Mutations of an antibody Fv against a Chitinophaga helix-turn-helix transcriptional regulator

The surface covered by the antibody Fv spanned two mostly helical stretches of the target, a helix-turn-helix transcriptional regulator from Chitinophaga, together with their adjoining loops. It presented hydrophobic side chains interspersed with acidic and basic ones. All complexes described here were modelled, and all outcomes were predicted from them rather than measured.

Target sequence: MAMDRYLREQISLGKNIRAVRKAAGLTQLDIEVRTGIDRADISKIENGKKNIELYTIVKLAEAMEAELHQFFPKKQSSNKQ

Starting Fv: VH: QVQLVQSGAEVKKPGSSVKVSCKASGGIFSFYGISWVRQAPGQGLEWMGWIDVFSGTTNYAQKFQGRVIITADESSNTAYMELNSLKSEDTAVYYCAKTAAPPSPFSSGTPTLPNYIWGQGTMVTVSS VL: DIVLTQTPLSLPVSLGDQASISCRSSQSLVNSKGHNLLHWYLQKPGQSPKLLIYKASNRLSGVPDRFSGSGSGTDFTLKISRVEAEDLGVYFCSQTTQVGTATFGAGTKLELK

Predicted complex (target, then binder):
Amino acid sequence: MAMDRYLREQISLGKNIRAVRKAAGLTQLDIEVRTGIDRADISKIENGKKNIELYTIVKLAEAMEAELHQFFPKKQSSNKQ
Amino acid sequence: QVQLVQSGAEVKKPGSSVKVSCKASGGIFSFYGISWVRQAPGQGLEWMGWIDVFSGTTNYAQKFQGRVIITADESSNTAYMELNSLKSEDTAVYYCAKTAAPPSPFSSGTPTLPNYIWGQGTMVTVSS
Amino acid sequence: DIVLTQTPLSLPVSLGDQASISCRSSQSLVNSKGHNLLHWYLQKPGQSPKLLIYKASNRLSGVPDRFSGSGSGTDFTLKISRVEAEDLGVYFCSQTTQVGTATFGAGTKLELK
Repeated sequence: MAMDRYLREQISLGKNIRAVRKAAGLTQLDIEVRTGIDRADISKIENGKKNIELYTIVKLAEAMEAELHQFFPKKQSSNKQ
Repeated sequence: QVQLVQSGAEVKKPGSSVKVSCKASGGIFSFYGISWVRQAPGQGLEWMGWIDVFSGTTNYAQKFQGRVIITADESSNTAYMELNSLKSEDTAVYYCAKTAAPPSPFSSGTPTLPNYIWGQGTMVTVSS
Repeated sequence: DIVLTQTPLSLPVSLGDQASISCRSSQSLVNSKGHNLLHWYLQKPGQSPKLLIYKASNRLSGVPDRFSGSGSGTDFTLKISRVEAEDLGVYFCSQTTQVGTATFGAGTKLELK
């Protein structure tokens, strides 16, 4: 229910953060140096295993030189095929 | 590709002040930590202070307390370091450097994170 | 205040030599999570310092694997397995466990014999 929705959104956010990081050509160590977030926690975030605050999301976006919306991309509609 | 570009070299007389600028490009400047570090000719690196651009909170090395003012102007993406009451021993190259974002917008004295992007340096010469 | 003592202050080498640089801290640099908050920078002649090693042993992207950092607590070492011309310059250790103090070692100049 609410936890199921929360878990799905947490996993989706983690996947999108990883995708943006990889597209920027950055390692998790690069992100640690830029944010101060331990690589173990970055790995948990990317795997959808850690609840993070808005401040953490903004720090990650800043480190990747990304817009916030890139972590929350619009889902593709099946009608657009 | 965050870059920091500093103002040009300056020659100053003892007793005067200098204000060095550090213009940032790339990233979101309001979330920068900016350190100032100097290096006298033939000597090592000396940390002067740091600013959290978002909050304007500063931390200064004790040696520079009362003489250094570090500020940031978000409208121009520029940090400044002003050093007052210059002496000949203040002759040095002055660097700005970007650190990680602060741990919290309300943090008051957390450890300084490592400098990972550096400006090109500004030579300040203090001579009569 | 934490004092970082680097040895040697000058390290003459021939190209291809192994180099070893020591940094000793007056206090432990281990944080509450067990991390060593000791970093290494290289300043090549006429250039700004560049971060090489983060948290004692982690090489940043683009740093050759001939560089290795080790140590914990108060004693840290930077090794270069085969010195190349591009490695010449001054190496600084730095700590980030506190604010408002001088946080750099005096530097070690790696130079040709």

Residues were numbered sequentially along each chain, not by an antibody scheme. Antibody residues carry the label heavy or light, and unlabelled residues belong to the target.

In the starting model, CDR-H3 reached both stretches, touching Val33, Arg34 and Thr35 in one and Tyr55, Lys59 and Glu62 in the other. CDR-H1 lay against Val58 and Glu62, while the light chain covered Leu29, Asp30, Glu32, Val33, Asp38 and Arg39. Each mutant was built from, and compared with, the best design at that point, termed the parent sequence.

(1) Heavy Y116F with light H35N came out about level with the parent sequence in the prediction. In CDR-H3, heavy Phe116 kept the tyrosine's contact with Val33 but not with Arg34. In CDR-L1, light Asn35 hydrogen-bonded to Asp38, which the histidine had only grazed, and light Lys33 switched its salt bridge from Asp38 to Asp41. New contacts formed with Glu32 and the Leu29 backbone, but heavy Lys98 lost its salt bridge to Glu62 and heavy Pro102 its hydrogen bond to Tyr55. Gains and losses apparently cancelled, and neither mutation was kept.

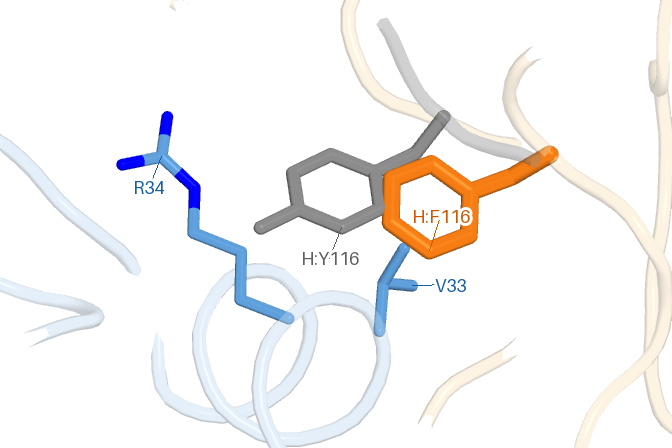
Heavy Y116F is shown beside Val33 and Arg34, with the old side chain in gray, the new one in orange and target residues in blue. Each close-up shows one of several predicted models, with close polar atoms joined by dashes; only those that persist from model to model count as bonds in the text.

(2) The mutant carrying heavy P102G and Y116W came out far behind and was discarded. In the parent sequence, heavy Pro102 made a backbone hydrogen bond to Tyr55, and heavy Tyr116 rested against Val33 and Arg34. The mutant could not be placed reliably on the target. Glycine may have loosened CDR-H3, or tryptophan may have been too bulky, but the effects were not separated.

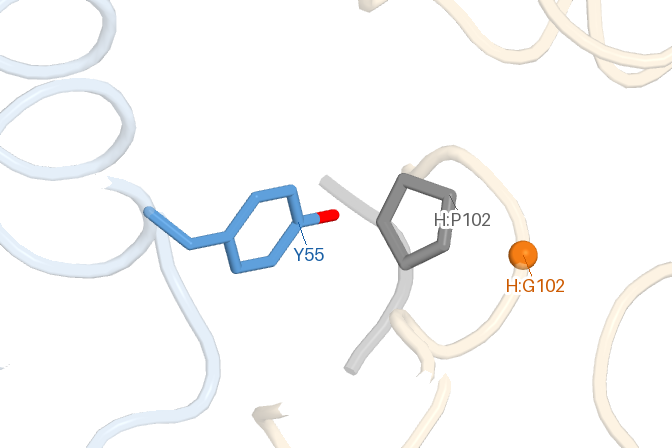
Heavy P102G is shown with Tyr55.

(3) Combining heavy P103K with Y116F left the prediction essentially unchanged. Like the proline before it, heavy Lys103 only brushed Tyr55 and Lys59, while heavy Phe116 preserved the packing against Val33 and Arg34. This suggested that the ring, more than the tyrosine hydroxyl, supplied that contact. The parent sequence was retained.

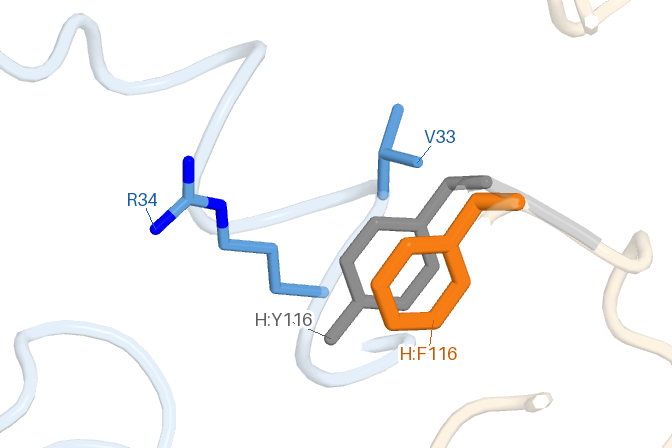
Heavy Y116F is shown next to Val33 and Arg34.

(4) With heavy P102F and light L60P, the design fell behind the parent sequence. The mutations replaced the proline that bonded to Tyr55 and a CDR-L2 leucine that lay against Val33, and no dependable pose emerged. Because proline restricts the backbone, removing it from one loop or adding it to another could have altered the shape presented to the target. Both mutations were dropped.

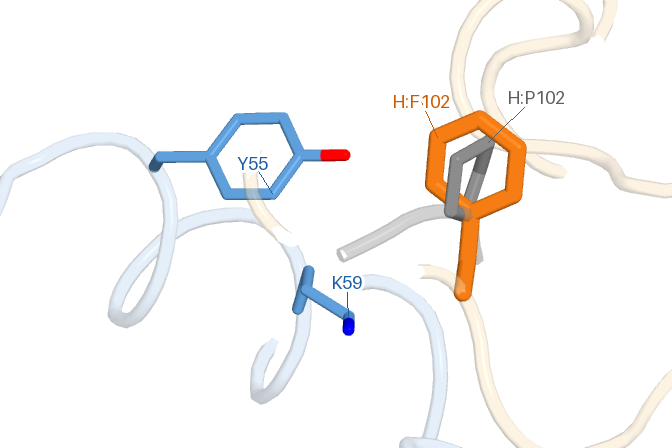
Heavy P102F is shown with Tyr55 and Lys59.

(5) Heavy A100D plus P103Y came out far behind in the prediction and was not retained. Heavy Ala100 had been in contact with Thr35, whereas heavy Pro103 had made only glancing contact with Tyr55 and Lys59. The mutant's placement was too uncertain for new contacts to be read. Burying a carboxylate where a methyl group had sat was one plausible cost, and fitting a large ring into CDR-H3 was another.

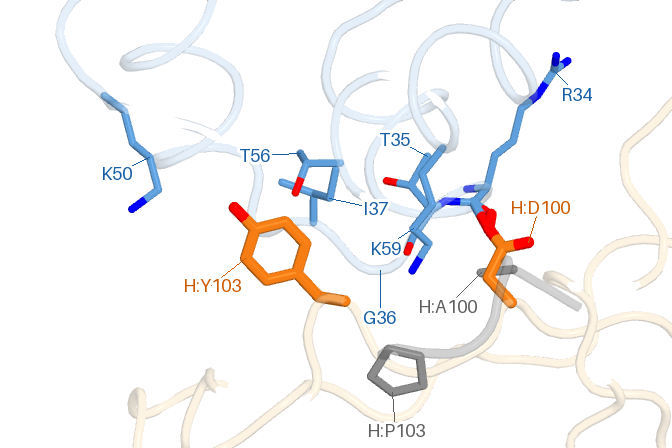
Heavy A100D and P103Y are shown among Arg34, Thr35, Gly36, Ile37, Lys50, Thr56 and Lys59.

(6) The prediction put heavy P102Y with light L60N behind the parent sequence, which again stood. No reliable complex showed what became of the original contacts with Tyr55 and Val33. A polar asparagine would be expected to suit Val33 less well than leucine did, although loss of the heavy-chain proline could equally have been responsible.

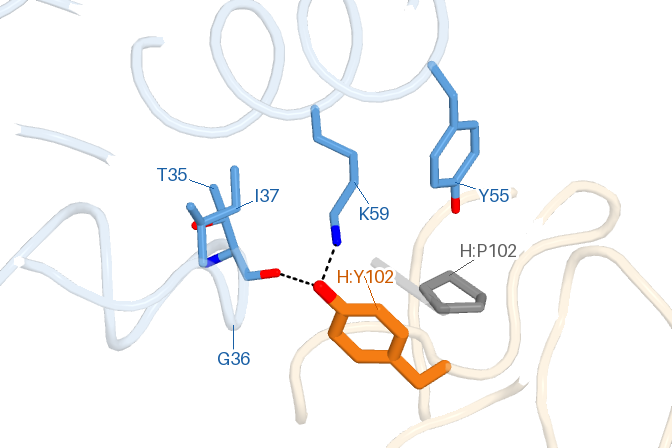
Heavy P102Y is shown with Thr35, Gly36, Ile37, Tyr55 and Lys59.

(7) The triple mutant heavy P102R, P103A and Y116F came out behind and was set aside. Its position on the target was unresolved. Since heavy Y116F had been tolerated in mutants 1 and 3, suspicion fell on the replacement of the adjacent prolines near Tyr55. This may have made the loop more flexible while bringing a positive charge close to Lys59.

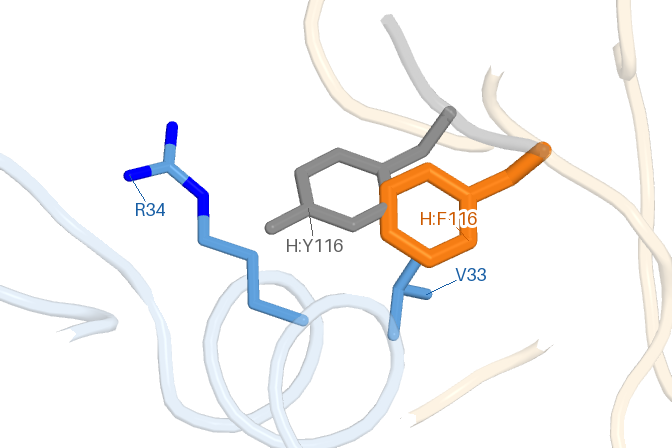
Heavy Y116F is shown alongside Val33 and Arg34.

(8) Heavy F31L and P111V together finished roughly even with the parent sequence. In CDR-H1, heavy Leu31 maintained the phenylalanine's contact with Val58 and also reached Glu62, so an aromatic ring seemed dispensable there. Heavy position 111 had no persistent contact before or after. Elsewhere, light Leu60 gained packing against Leu29, and light Lys55 lost its salt bridge to Asp38. The pair was not adopted.

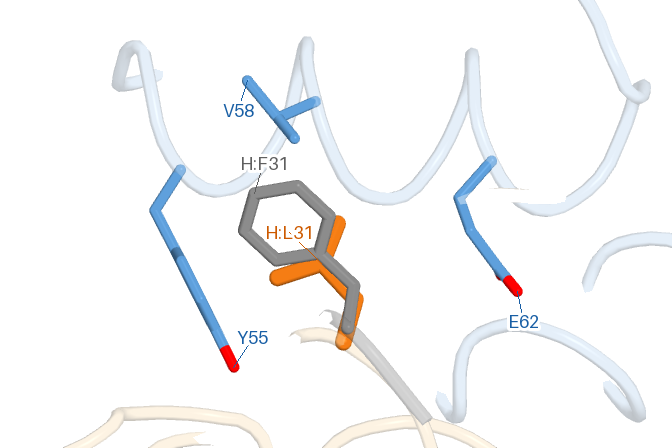
Heavy F31L is shown with Tyr55, Val58 and Glu62.

(9) Pairing heavy F31Y with Y116H put the design behind in the prediction. The original rings had lain against Val58 and against Val33 and Arg34, respectively, and the mutant gave no trustworthy pose. Both replacements were more polar, which may have suited these largely nonpolar contacts poorly. The parent sequence stayed as it was.

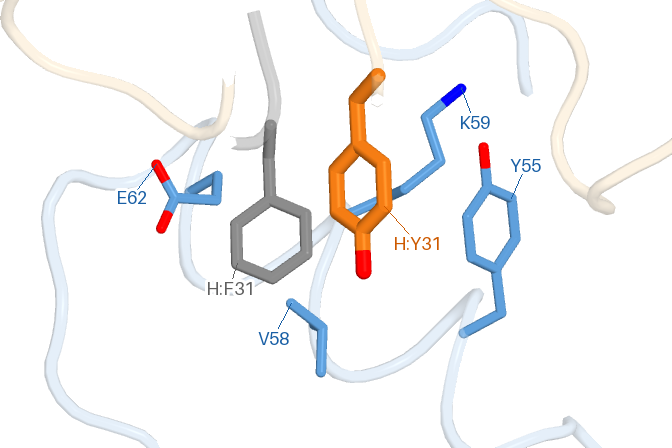
Heavy F31Y is shown with Tyr55, Val58, Lys59 and Glu62.

(10) Heavy F106R with N115S came out ahead and became the new parent sequence. Neither CDR-H3 position touched the target consistently before or after mutation, so direct contacts did not explain the result. Heavy Ala101 did gain a backbone hydrogen bond to Lys59, perhaps because the loop had settled differently. Long-range attraction between the arginine and Glu53 was also conceivable, but neither mutation was tested alone.

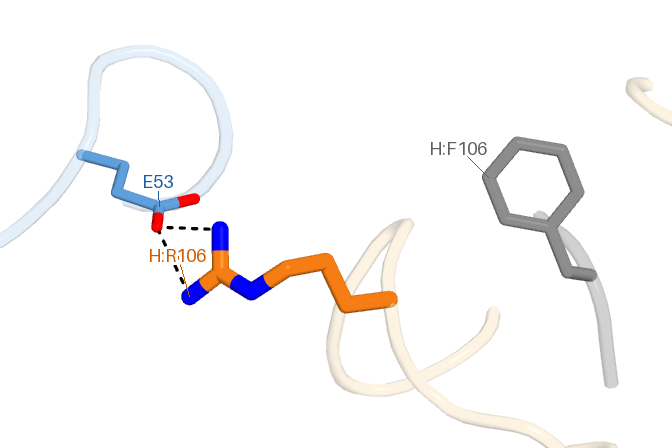
Heavy F106R is shown with Glu53, with the old binder laid onto the new pose.

(11) Heavy A100Y with P102E came out behind the new parent sequence and was not kept. Heavy Tyr100 retained the alanine's contact with Thr35 and extended to Lys59, while heavy Glu102 lay against Tyr55 and formed a salt bridge with Lys59. However, the backbone hydrogen bonds that heavy Pro102 had made to Tyr55 and Lys59 disappeared, as did the bond between heavy Ala101 and Lys59. The added side-chain contacts, even with complementary charge, apparently failed to repay the lost backbone fit.

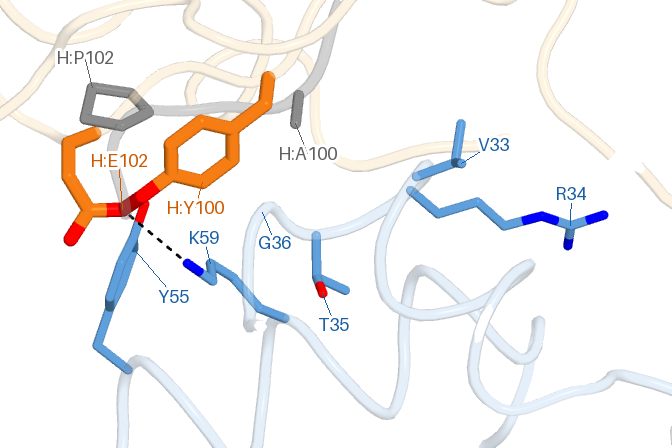
Heavy A100Y and P102E are shown with Val33, Arg34, Thr35, Gly36, Tyr55 and Lys59.

(12) The prediction placed heavy F31L, F54L and A101G ahead, and all three were carried forward. Heavy Leu31 touched Tyr55 and Lys59, whereas the phenylalanine in the parent sequence had also touched Val58. In CDR-H2, heavy Leu54 just reached Tyr55 from a position that had lacked stable contact. Heavy Gly101 preserved the backbone hydrogen bond to Lys59, and light Ser61 gained one to Asp30. Smaller side chains may have let the loops seat more comfortably, although the contacts singled out no one mutation.

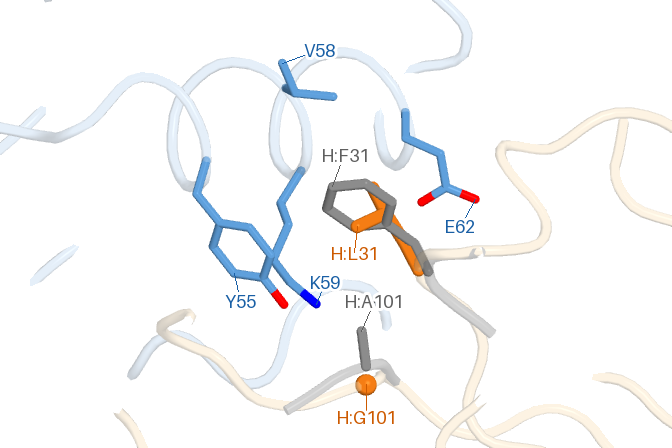
Heavy F31L and A101G are shown with Tyr55, Val58, Lys59 and Glu62.

(13) A mutant combining heavy I28L and Y116R with light Y54T fell behind and was discarded. Heavy Leu28 in CDR-H1 kept its packing against Glu62 and added a backbone hydrogen bond, and heavy Pro105 gained contact with Glu53. Heavy Arg116 still touched Val33 but set a positive charge next to Arg34. In the framework, light Tyr54 had covered Leu29, Glu32 and Val33 and hydrogen-bonded to Glu32, whereas threonine scarcely reached Leu29 and Val33. Light Ser61 also lost its backbone bond to Asp30. Charge repulsion and lost packing were both likely costs.

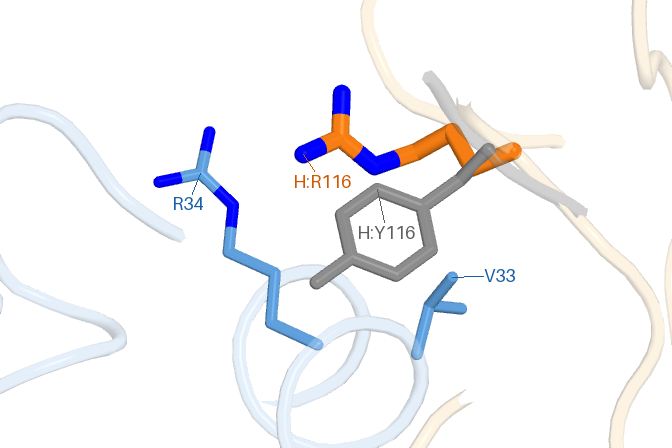
Heavy Y116R is shown beside Val33 and Arg34.

(14) Heavy P114V with Y116F came out ahead in the prediction and replaced the parent sequence. Heavy Phe116 lay against Val33 and Arg34 as tyrosine had, and heavy position 114 remained without lasting contact. Heavy Gly101 lost its hydrogen bond to Lys59 and heavy Leu113 its contact with Gly36, so the contacts did not account for the gain. The earlier level results with heavy Y116F hinted at a backbone effect of the valine, but those mutants had a different background.

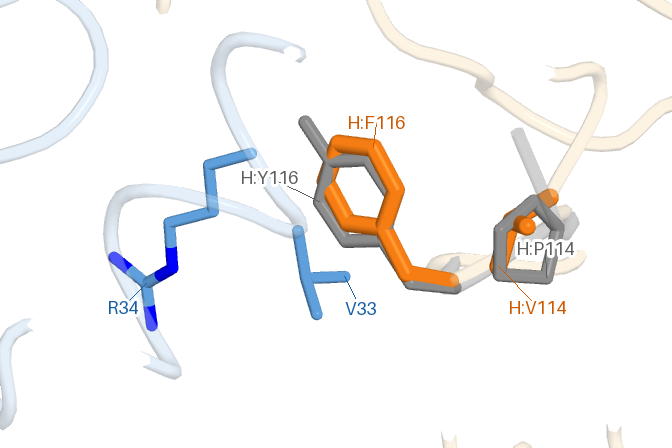
Heavy Y116F and P114V are shown with Val33 and Arg34.

(15) With heavy L31E and Y32R, the design came out behind, and the parent sequence was retained. Heavy Leu31 had rested against Tyr55, Val58 and Lys59, but glutamate made no stable contact. Heavy Arg32 hydrogen-bonded to Tyr55, whereas the tyrosine had skimmed Glu62. Heavy Ile28 moved from Glu62 to Ala66 and Glu67, heavy Val2 gained a backbone bond to Glu65, and heavy Lys98 lost its salt bridge to Glu62. The charged pair seemed to have displaced CDR-H1 from its patch.

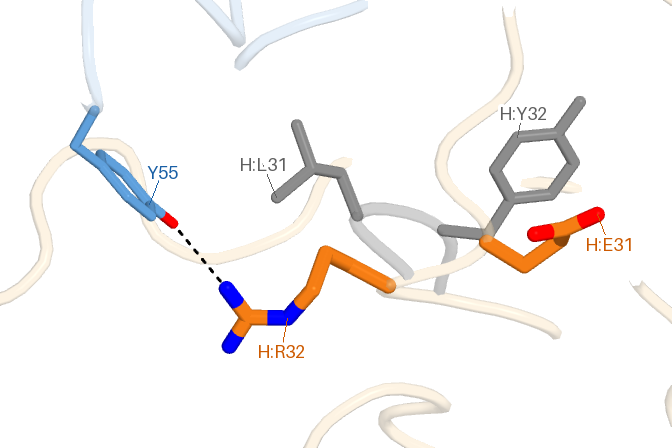
Heavy L31E and Y32R are shown with Tyr55, with the old binder laid onto the new pose.

The best design overall was mutant 14, which carried heavy F31L, F54L, A101G, F106R, P114V, N115S and Y116F with an unchanged light chain. It came out far ahead of the starting Fv in the prediction, although its interface was modelled with only moderate confidence.

Final Fv: VH: QVQLVQSGAEVKKPGSSVKVSCKASGGIFSLYGISWVRQAPGQGLEWMGWIDVLSGTTNYAQKFQGRVIITADESSNTAYMELNSLKSEDTAVYYCAKTAGPPSPRSSGTPTLVSFIWGQGTMVTVSS VL: DIVLTQTPLSLPVSLGDQASISCRSSQSLVNSKGHNLLHWYLQKPGQSPKLLIYKASNRLSGVPDRFSGSGSGTDFTLKISRVEAEDLGVYFCSQTTQVGTATFGAGTKLELK

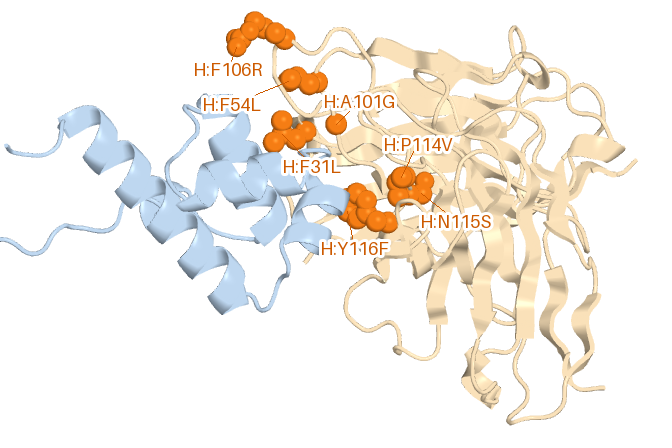
The whole final complex is shown with the target in pale blue, the binder in pale orange and the side chains that differ from the start as orange spheres.

Taken together, the predictions favored nonpolar packing on both helical stretches. Around Val33, this meant phenylalanine or tyrosine at heavy 116 and tyrosine at light 54, with a small alanine at heavy 100 against Thr35. On Tyr55, Val58 and Lys59, it meant leucine or phenylalanine at heavy 31, with proline at heavy 102 making backbone hydrogen bonds to Tyr55 and Lys59. Every mutant that replaced this proline fell behind, although each carried other mutations too.

The favored design also met the target's acidic residues with basic ones. In the final model, heavy Lys98 paired with Glu62, heavy Arg106 with Glu53, light Lys33 with Asp38, and light Lys55 with Glu32 and Asp38. Light Asn58 and light Ser61 added hydrogen bonds to Arg39 and Asp30. As far as combined mutations could show, the predictions disfavored charge or bulk at heavy 100, more polar residues at heavy 31, tryptophan, histidine or arginine at heavy 116, and the loss of heavy Pro102, light Tyr54 or light Leu60.